# Substitutions in a minibinder against an HxlR family regulator

The binder covers a largely helical surface, edged by loops, on an HxlR family transcriptional regulator from Actinomycetes. Nonpolar side chains lie among acidic and basic ones across this patch.

Target sequence: MLPEHLDPDALLWDLHRRIVPENLPAAPTLVEFRFPEHGPRPYYLLARRPDVTVCDEDGGHPVALRIEADLDALTRYWLGEVGWSHLLRADLITLTGPSTLRRAFPTWFSGYLLAAKSA

Starting binder, 76 residues: SSELYAKLLLNMFFDYMIIEGNIGFDEEEIEKELREILEKMNFEQRRSAFREFRKAKFKDDKDAEEFLRKLRRIIR

Computed backbone of the complex, before any changes:
């Protein structure tokens, strides 16, 4: 049993609260996250302008974008410690889906102010 | 990692208390107190803190004080 050091629910909650509404897709767009080192369970965000919702299940929507990520690395990205291109180049994140969605996904969310001050 | 979870929660809580809340507290004092509390917590206590955060409202100083009190109770 690996010790649990992060909670994906906390990361996804913060993501859904720090969005750029105008960048979100107009149609309902379900994003599935998997964090292999944390466990096999998927996590879901449903994006539909102007909101993102954290979902426990797929809610009957087909998955439009699948994200497999190192939870620590994605959290460091969110905190402003590493860049998106670093995650991609180091294979710390893999996105499966239409290229327009893959490129748009990081633009759905805003950055942090405290992370810059606390670093 | 354990340190990373505490940092995530610190950033999340601080941002909401300062940005969404209308509090008159010194930002440096709030950041320091949150950091000290969260660093003392283990994984399960941090999950409990997150659950309290989801319930919290930050309309004024009283709400912020109540939230901090709840967090301190978790680490007792």
């Amino acid at each position: 049993m690996l010790p649990e050091h992060l909670d994906p629910d906390a990361l996804l909650w913060d993501l859904h609260r720090r969005i750029v509404p105008e960048n979100l897709p107009a149609a309902p767009t379900l994003v599935e996250f998997r964090f292999p080192e944390h466990g096999p369970r998927p996590y879901y965000l449903l994006a539909r302008r102007p909101d993102v919702t954290v979902c426990d299940e797929d809610g009957g929507h087909p998955v439009a974008l699948r994200i497999e990520a190192d939870l620590d690395a994605l959290t460091r990205y969110w905190l402003g410690e590493v860049g998106w291109s670093h995650l991609l180049r180091a294979d710390l994140i893999t996105l499966t889906g239409p290229s327009t969605l893959r490129r748009a996904f990081p633009t759905w969310f805003s950055g942090y102010l405290l992370a810059a001050k606390s670093a | 990692s354990s340190e990373l979870y505490a940092k995530l929660l610190l950033n999340m809580f601080f941002d909401y208390m300062i940005i969404e809340g209308n509090i008159g507290f010194d930002e440096e004092e709030i950041e320091k107190e949150l950091r000290e509390i969260l660093e003392k917590m283990n994984f399960e206590q941090r999950r409990s803190a997150f659950r309290e955060f989801r319930k919290a409202k930050f309309k004024d100083d009283k709400d912020a004080e109540e939230f901090l009190r709840k967090l301190r109770r978790i680490i007792r």

Every structure and every effect on binding here is computed, not measured. Each trial modifies the running best, initially the starting binder, and is compared with it.

## Trial 1: M12P and E20Q

In binder helix 1, M12 rests on target A10 and D14, while E20 grazes target R17. Taken together, the substitutions are predicted to disfavor binding strongly. No reliable bound arrangement emerges. Proline probably disrupts the helix, though its effect is not isolated.

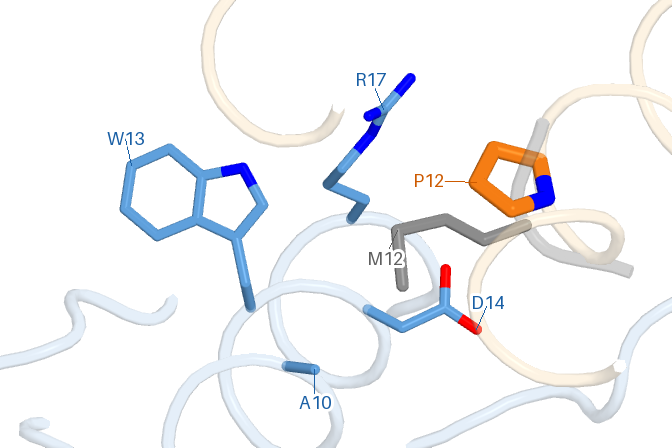
M12P near target A10, W13, D14 and R17, with the old side chain gray, the new one orange and target residues blue. Throughout, dashed lines are the polar contacts of just the one model drawn; the text follows the consensus of the predictions, so the two can differ.

## Trial 2: N11V and F14L

Binder N11 and F14, in helix 1, both touch target L114, and N11 also meets target L79 and Y112. The variant's predicted engagement remains steady, so neither substitution is kept. V11 retains target L79 and Y112, and L14 retains target L114, suggesting comparable packing.

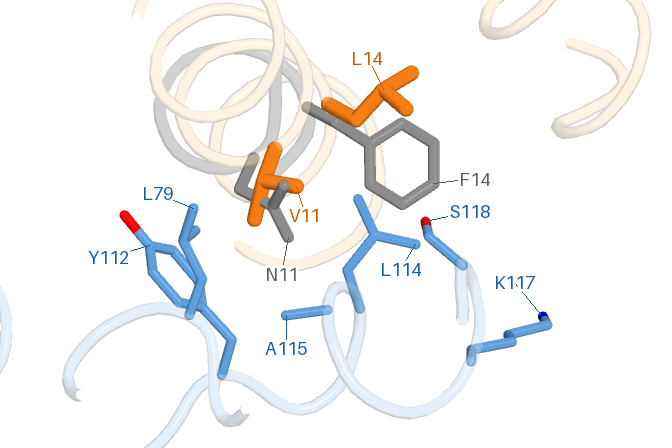
N11V and F14L near target L79, Y112 and L114.

## Trial 3: S48R

Binder S48, in helix 3, has no lasting target contact. With S48R, modelled binding holds steady. Arginine finds no partner either, which probably explains the result, and serine stays.

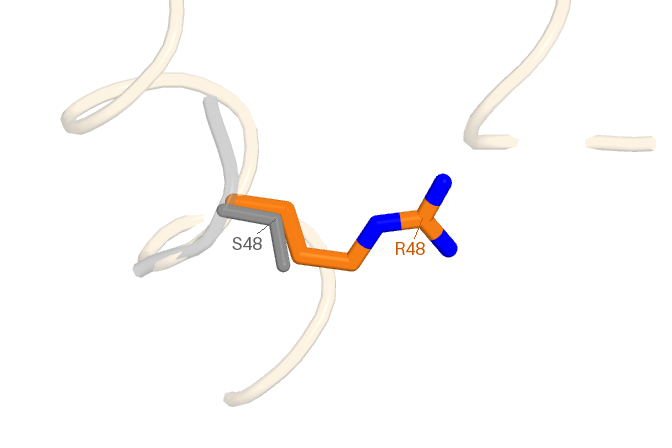
S48R, with no target residue near enough to draw.

## Trial 4: Y16W and R54F

Binder Y16, in helix 1, hydrogen-bonds to target R17, and R54, in helix 3, lies against target W13. Together, the substitutions appear to disfavor computed binding severely. The binder cannot be placed with confidence. Either new ring may fit poorly where its predecessor packed.

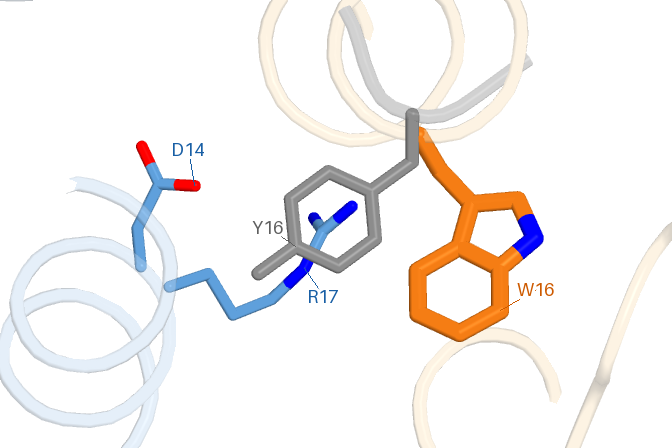
Y16W near target D14 and R17.

## Trial 5: Y5K and F43Y

Binder Y5 (helix 1) covers target H5, L6 and D7, while binder F43 (helix 3) covers target E4, H5 and L6. The variant's predicted engagement fades. K5 keeps target L6 and forms a salt bridge with target D7, and Y43 meets target L2 and E4. Both leave target H5, so poorer loop coverage may outweigh the new charge pair.

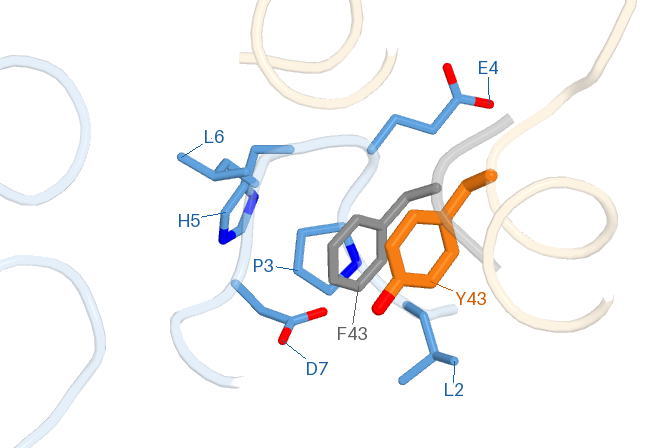
F43Y beside target L2, E4, H5 and L6.

## Trial 6: E20P and F50W

Binder E20 brushes target R17, and F50, in helix 3, sits against target D9, A10 and W13. With both substitutions, modelled binding weakens. W50 loses target D9, and P20 has no stable partner. The larger ring or proline's backbone constraint could be responsible.

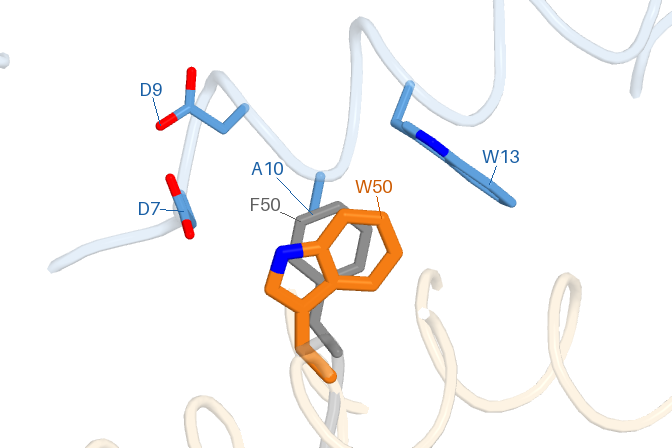
F50W near target D9, A10 and W13.

## Trial 7: M12V and F13M

Binder M12 touches target A10 and D14, whereas its neighbor F13 has no regular contact. Taken together, the substitutions are predicted to favor binding, and both enter the running best. Binder V12 meets target W13 and D14, and binder F53 now reaches W13 too. A compact valine may let the helices settle around that ring, although M13 could contribute indirectly.

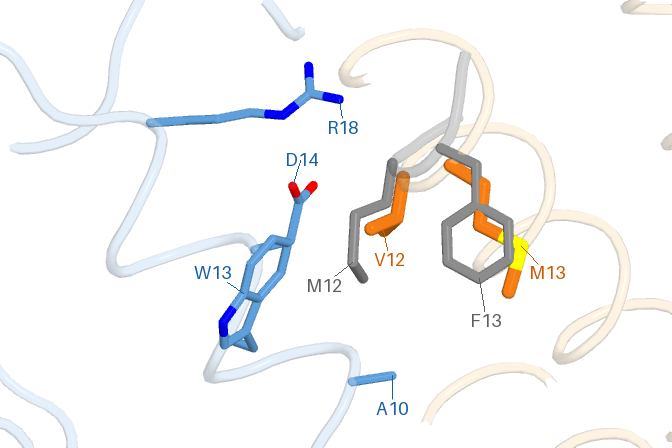
M12V and F13M with target A10, W13 and D14.

## Trial 8: L8Y

Binder L8, in helix 1, nestles among target A10, L11 and T75. The L8Y variant's predicted engagement fades sharply. Tyrosine hydrogen-bonds to the target's A10 backbone, but the binder shifts and its V12 leaves target W13. The ring seems too large for this site.

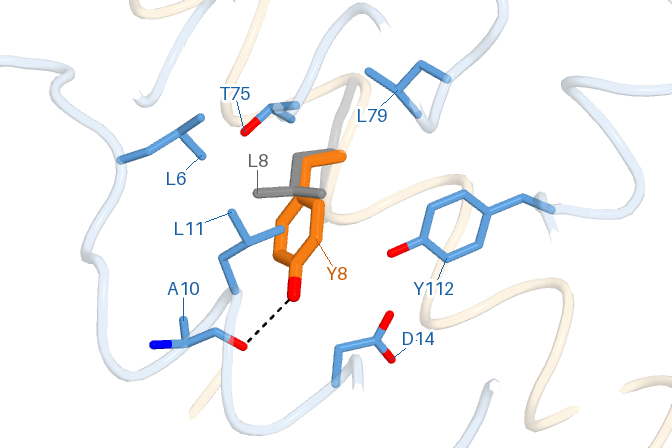
L8Y among target L6, A10, L11 and T75.

## Trial 9: L4V

Early in helix 1, binder L4 spans target L6, D72, T75 and R76. With L4V, computed binding weakens. Valine keeps only target T75 and R76, probably because it lacks leucine's reach.

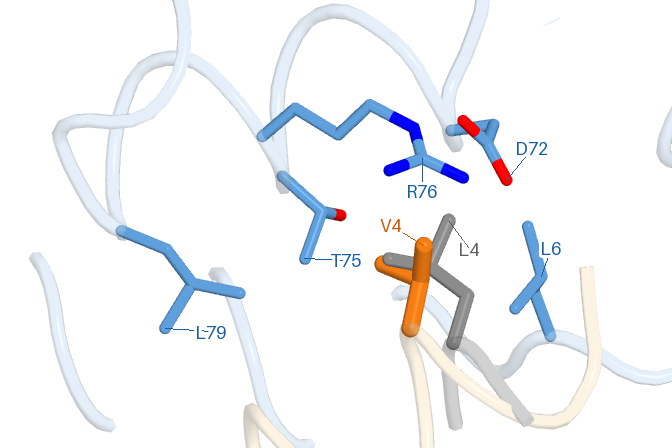
L4V near target L6, D72, T75 and R76.

## Trial 10: Y5T and V12G

Binder Y5 lies along target H5, L6 and D7, and V12 adjoins target W13 and D14. As a pair, the substitutions are predicted to disfavor binding greatly. Both new residues merely skim the target, the binder moves, and its R47 loses a salt bridge to target D7. Lost packing and glycine's flexibility are plausible causes.

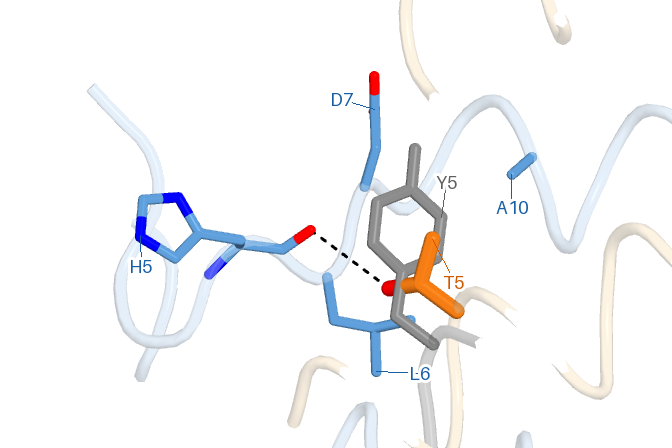
Y5T beside target H5, L6 and D7.

## Trial 11: L4V and K7F

Binder L4 contacts target L6, D72, T75 and R76, and K7, a helical turn later, pairs with target E81. The variant's modelled engagement falls steeply. V4 loses target D72, while F7 trades the salt bridge for contact with target L79. L4V alone costs less, suggesting that the lysine matters.

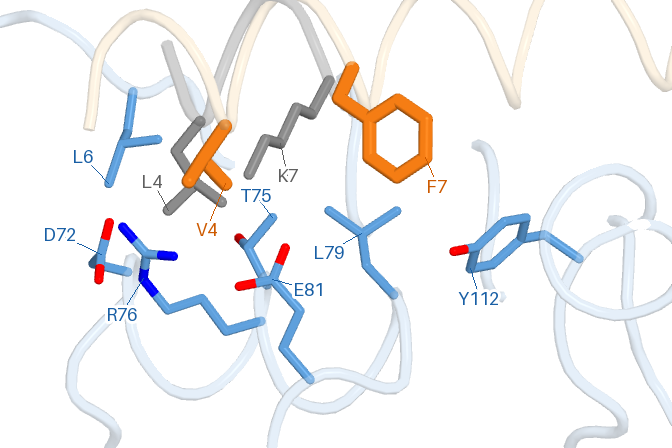
L4V and K7F near target T75, R76, L79 and E81.

## Trial 12: L4N and D60S

Binder L4 fits between target L6 and the helix bearing T75, while D60, in a binder loop, has no steady partner on the target. With these substitutions, predicted binding weakens greatly. N4 hydrogen-bonds to target D72 but gives up leucine's packing. Since S60 stays out of contact, that packing is the likelier loss.

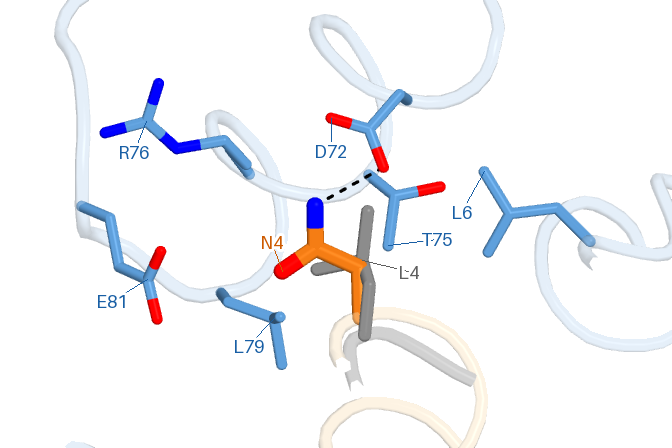
L4N near target L6, D72 and T75.

## Trial 13: N11Y

In the running best, binder N11 touches only target L79. Taken on its own, N11Y is predicted to favor binding, and it is carried forward. Tyrosine reaches target R18, W78, L79 and A115 and hydrogen-bonds to R18. A broad ring with a polar tip seems well suited to this mixed surface.

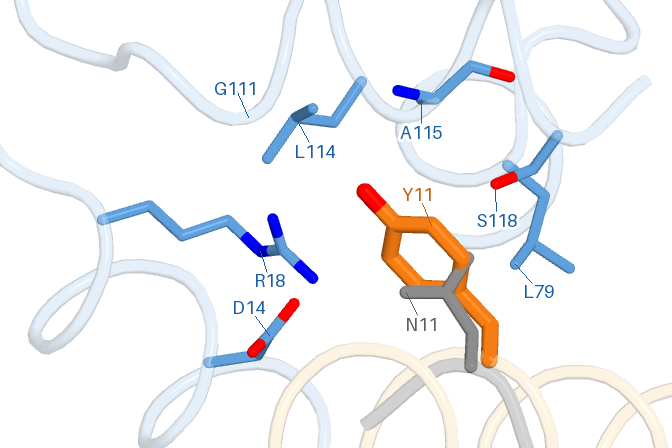
N11Y near target R18, L79 and A115.

## Trial 14: R54K

Binder R54 leans on target W13. The R54K variant's predicted engagement remains steady, and arginine is retained. Lysine touches the same ring, presumably through a similar stretch of aliphatic chain.

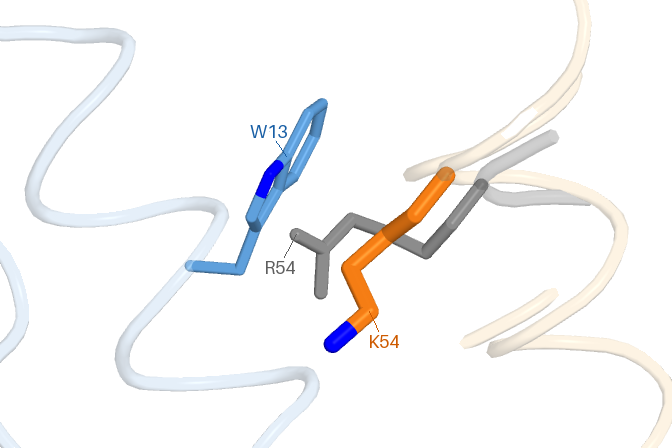
R54K beside target W13.

## Trial 15: Y11L and R47F

Binder Y11 hydrogen-bonds to target R18, and R47, in helix 3, forms a salt bridge with target D7. With both replaced, modelled binding weakens. Binder L11 meets target L79, Y112 and L114, and F47 still touches target D7. Neither can supply the former polar interaction, and either loss may matter.

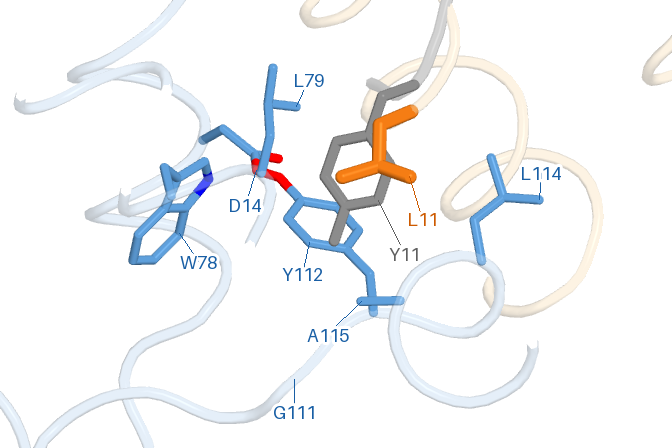
Y11L near target L79, Y112 and L114.

## Trial 16: I19T and E65K

Neither binder I19 (helix 1) nor E65 (helix 4) consistently touches the target. Together, the substitutions are predicted to favor binding, and both join the running best. T19 hydrogen-bonds to target R17, which isoleucine's side chain cannot do. That bond may explain the gain, though K65, still out of contact, could act through charge or folding.

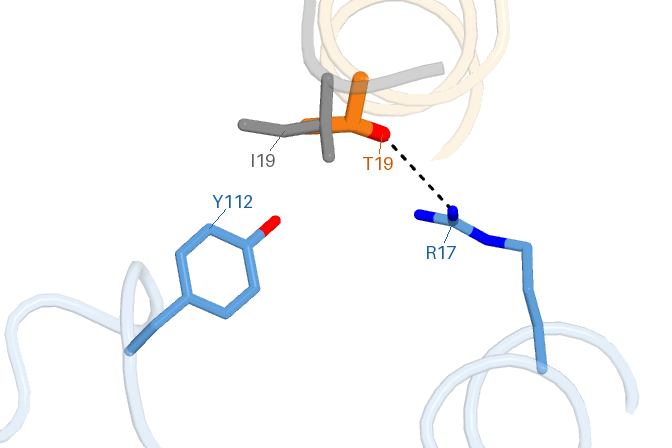
I19T near target R17 and Y112.

## Trial 17: V12W

Binder V12 sits against target W13 and D14. The V12W variant's computed engagement fades sharply. Tryptophan keeps these contacts and adds target Y112, but binder Y11 loses target R18, and binder D15 loses its salt bridge to target R17. The added bulk probably displaces these neighboring interactions.

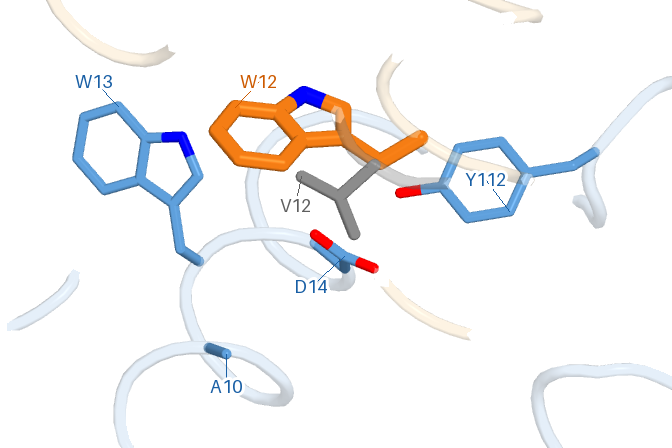
V12W among target W13, D14 and Y112.

## Trial 18: F14L and R54K

Binder F14 now has no persistent target contact, and R54 rests on target W13. With both substitutions, predicted binding weakens. L14 remains out of contact and K54 keeps target W13, yet binder T19 loses its bond to target R17. Both substitutions appeared in neutral trials on earlier backgrounds, and their own contacts do not explain the difference.

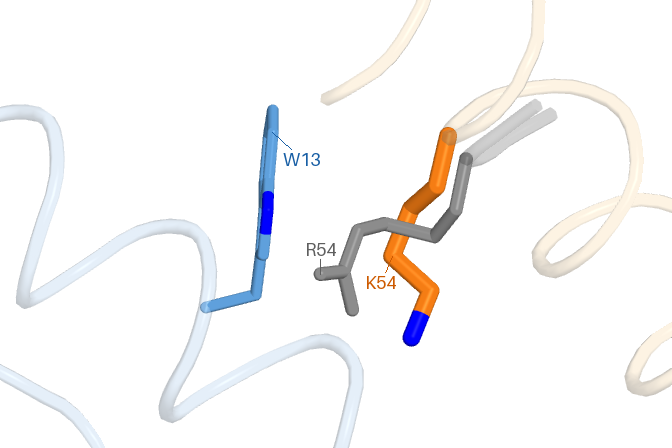
R54K next to target W13.

## The design with N11Y, M12V, F13M, I19T and E65K

The overall best comes from trial 16. It is predicted to bind far better than the start, with a confidently modelled interface.

Final sequence: SSELYAKLLLYVMFDYMITEGNIGFDEEEIEKELREILEKMNFEQRRSAFREFRKAKFKDDKDAKEFLRKLRRIIR

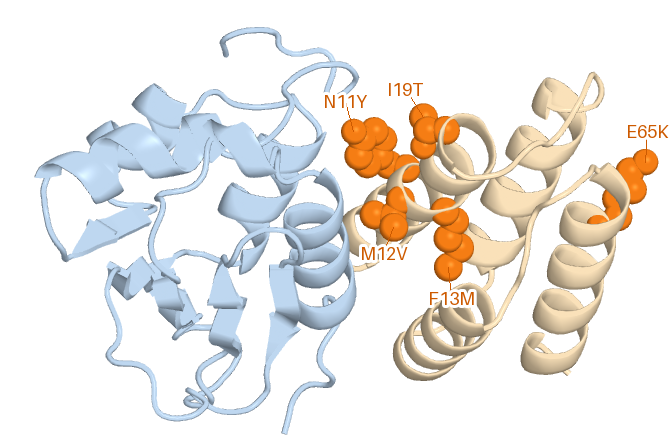
The whole final complex, with the target pale blue, the binder pale orange and side chains that differ from the start as orange spheres.

## What this target wants from a binder

The predictions favor closely sized nonpolar side chains along binder helix 1: leucines at 4 and 8 against target T75, and a compact valine at 12 against target W13 and D14. Around these, they favor polar partners for the target's charges. Binder K7 pairs with target E81, Y11 and D15 engage target R18, and D15, T19 and E20 engage target R17.

Aromatic rings cover much of the rest. Binder Y5 and F43 lie on the target loop around H5, beside the salt bridge from binder R47 to target D7. Binder Y16, F50 and F53 surround target W13, joined by the long chain of binder R54.

The predictions disfavor a shorter side chain at binder position 4 and large rings at 8 or 12, even when these add contacts. Paired substitutions also caution, less directly, against proline or glycine in helix 1 and against exchanging salt bridges for nonpolar contact.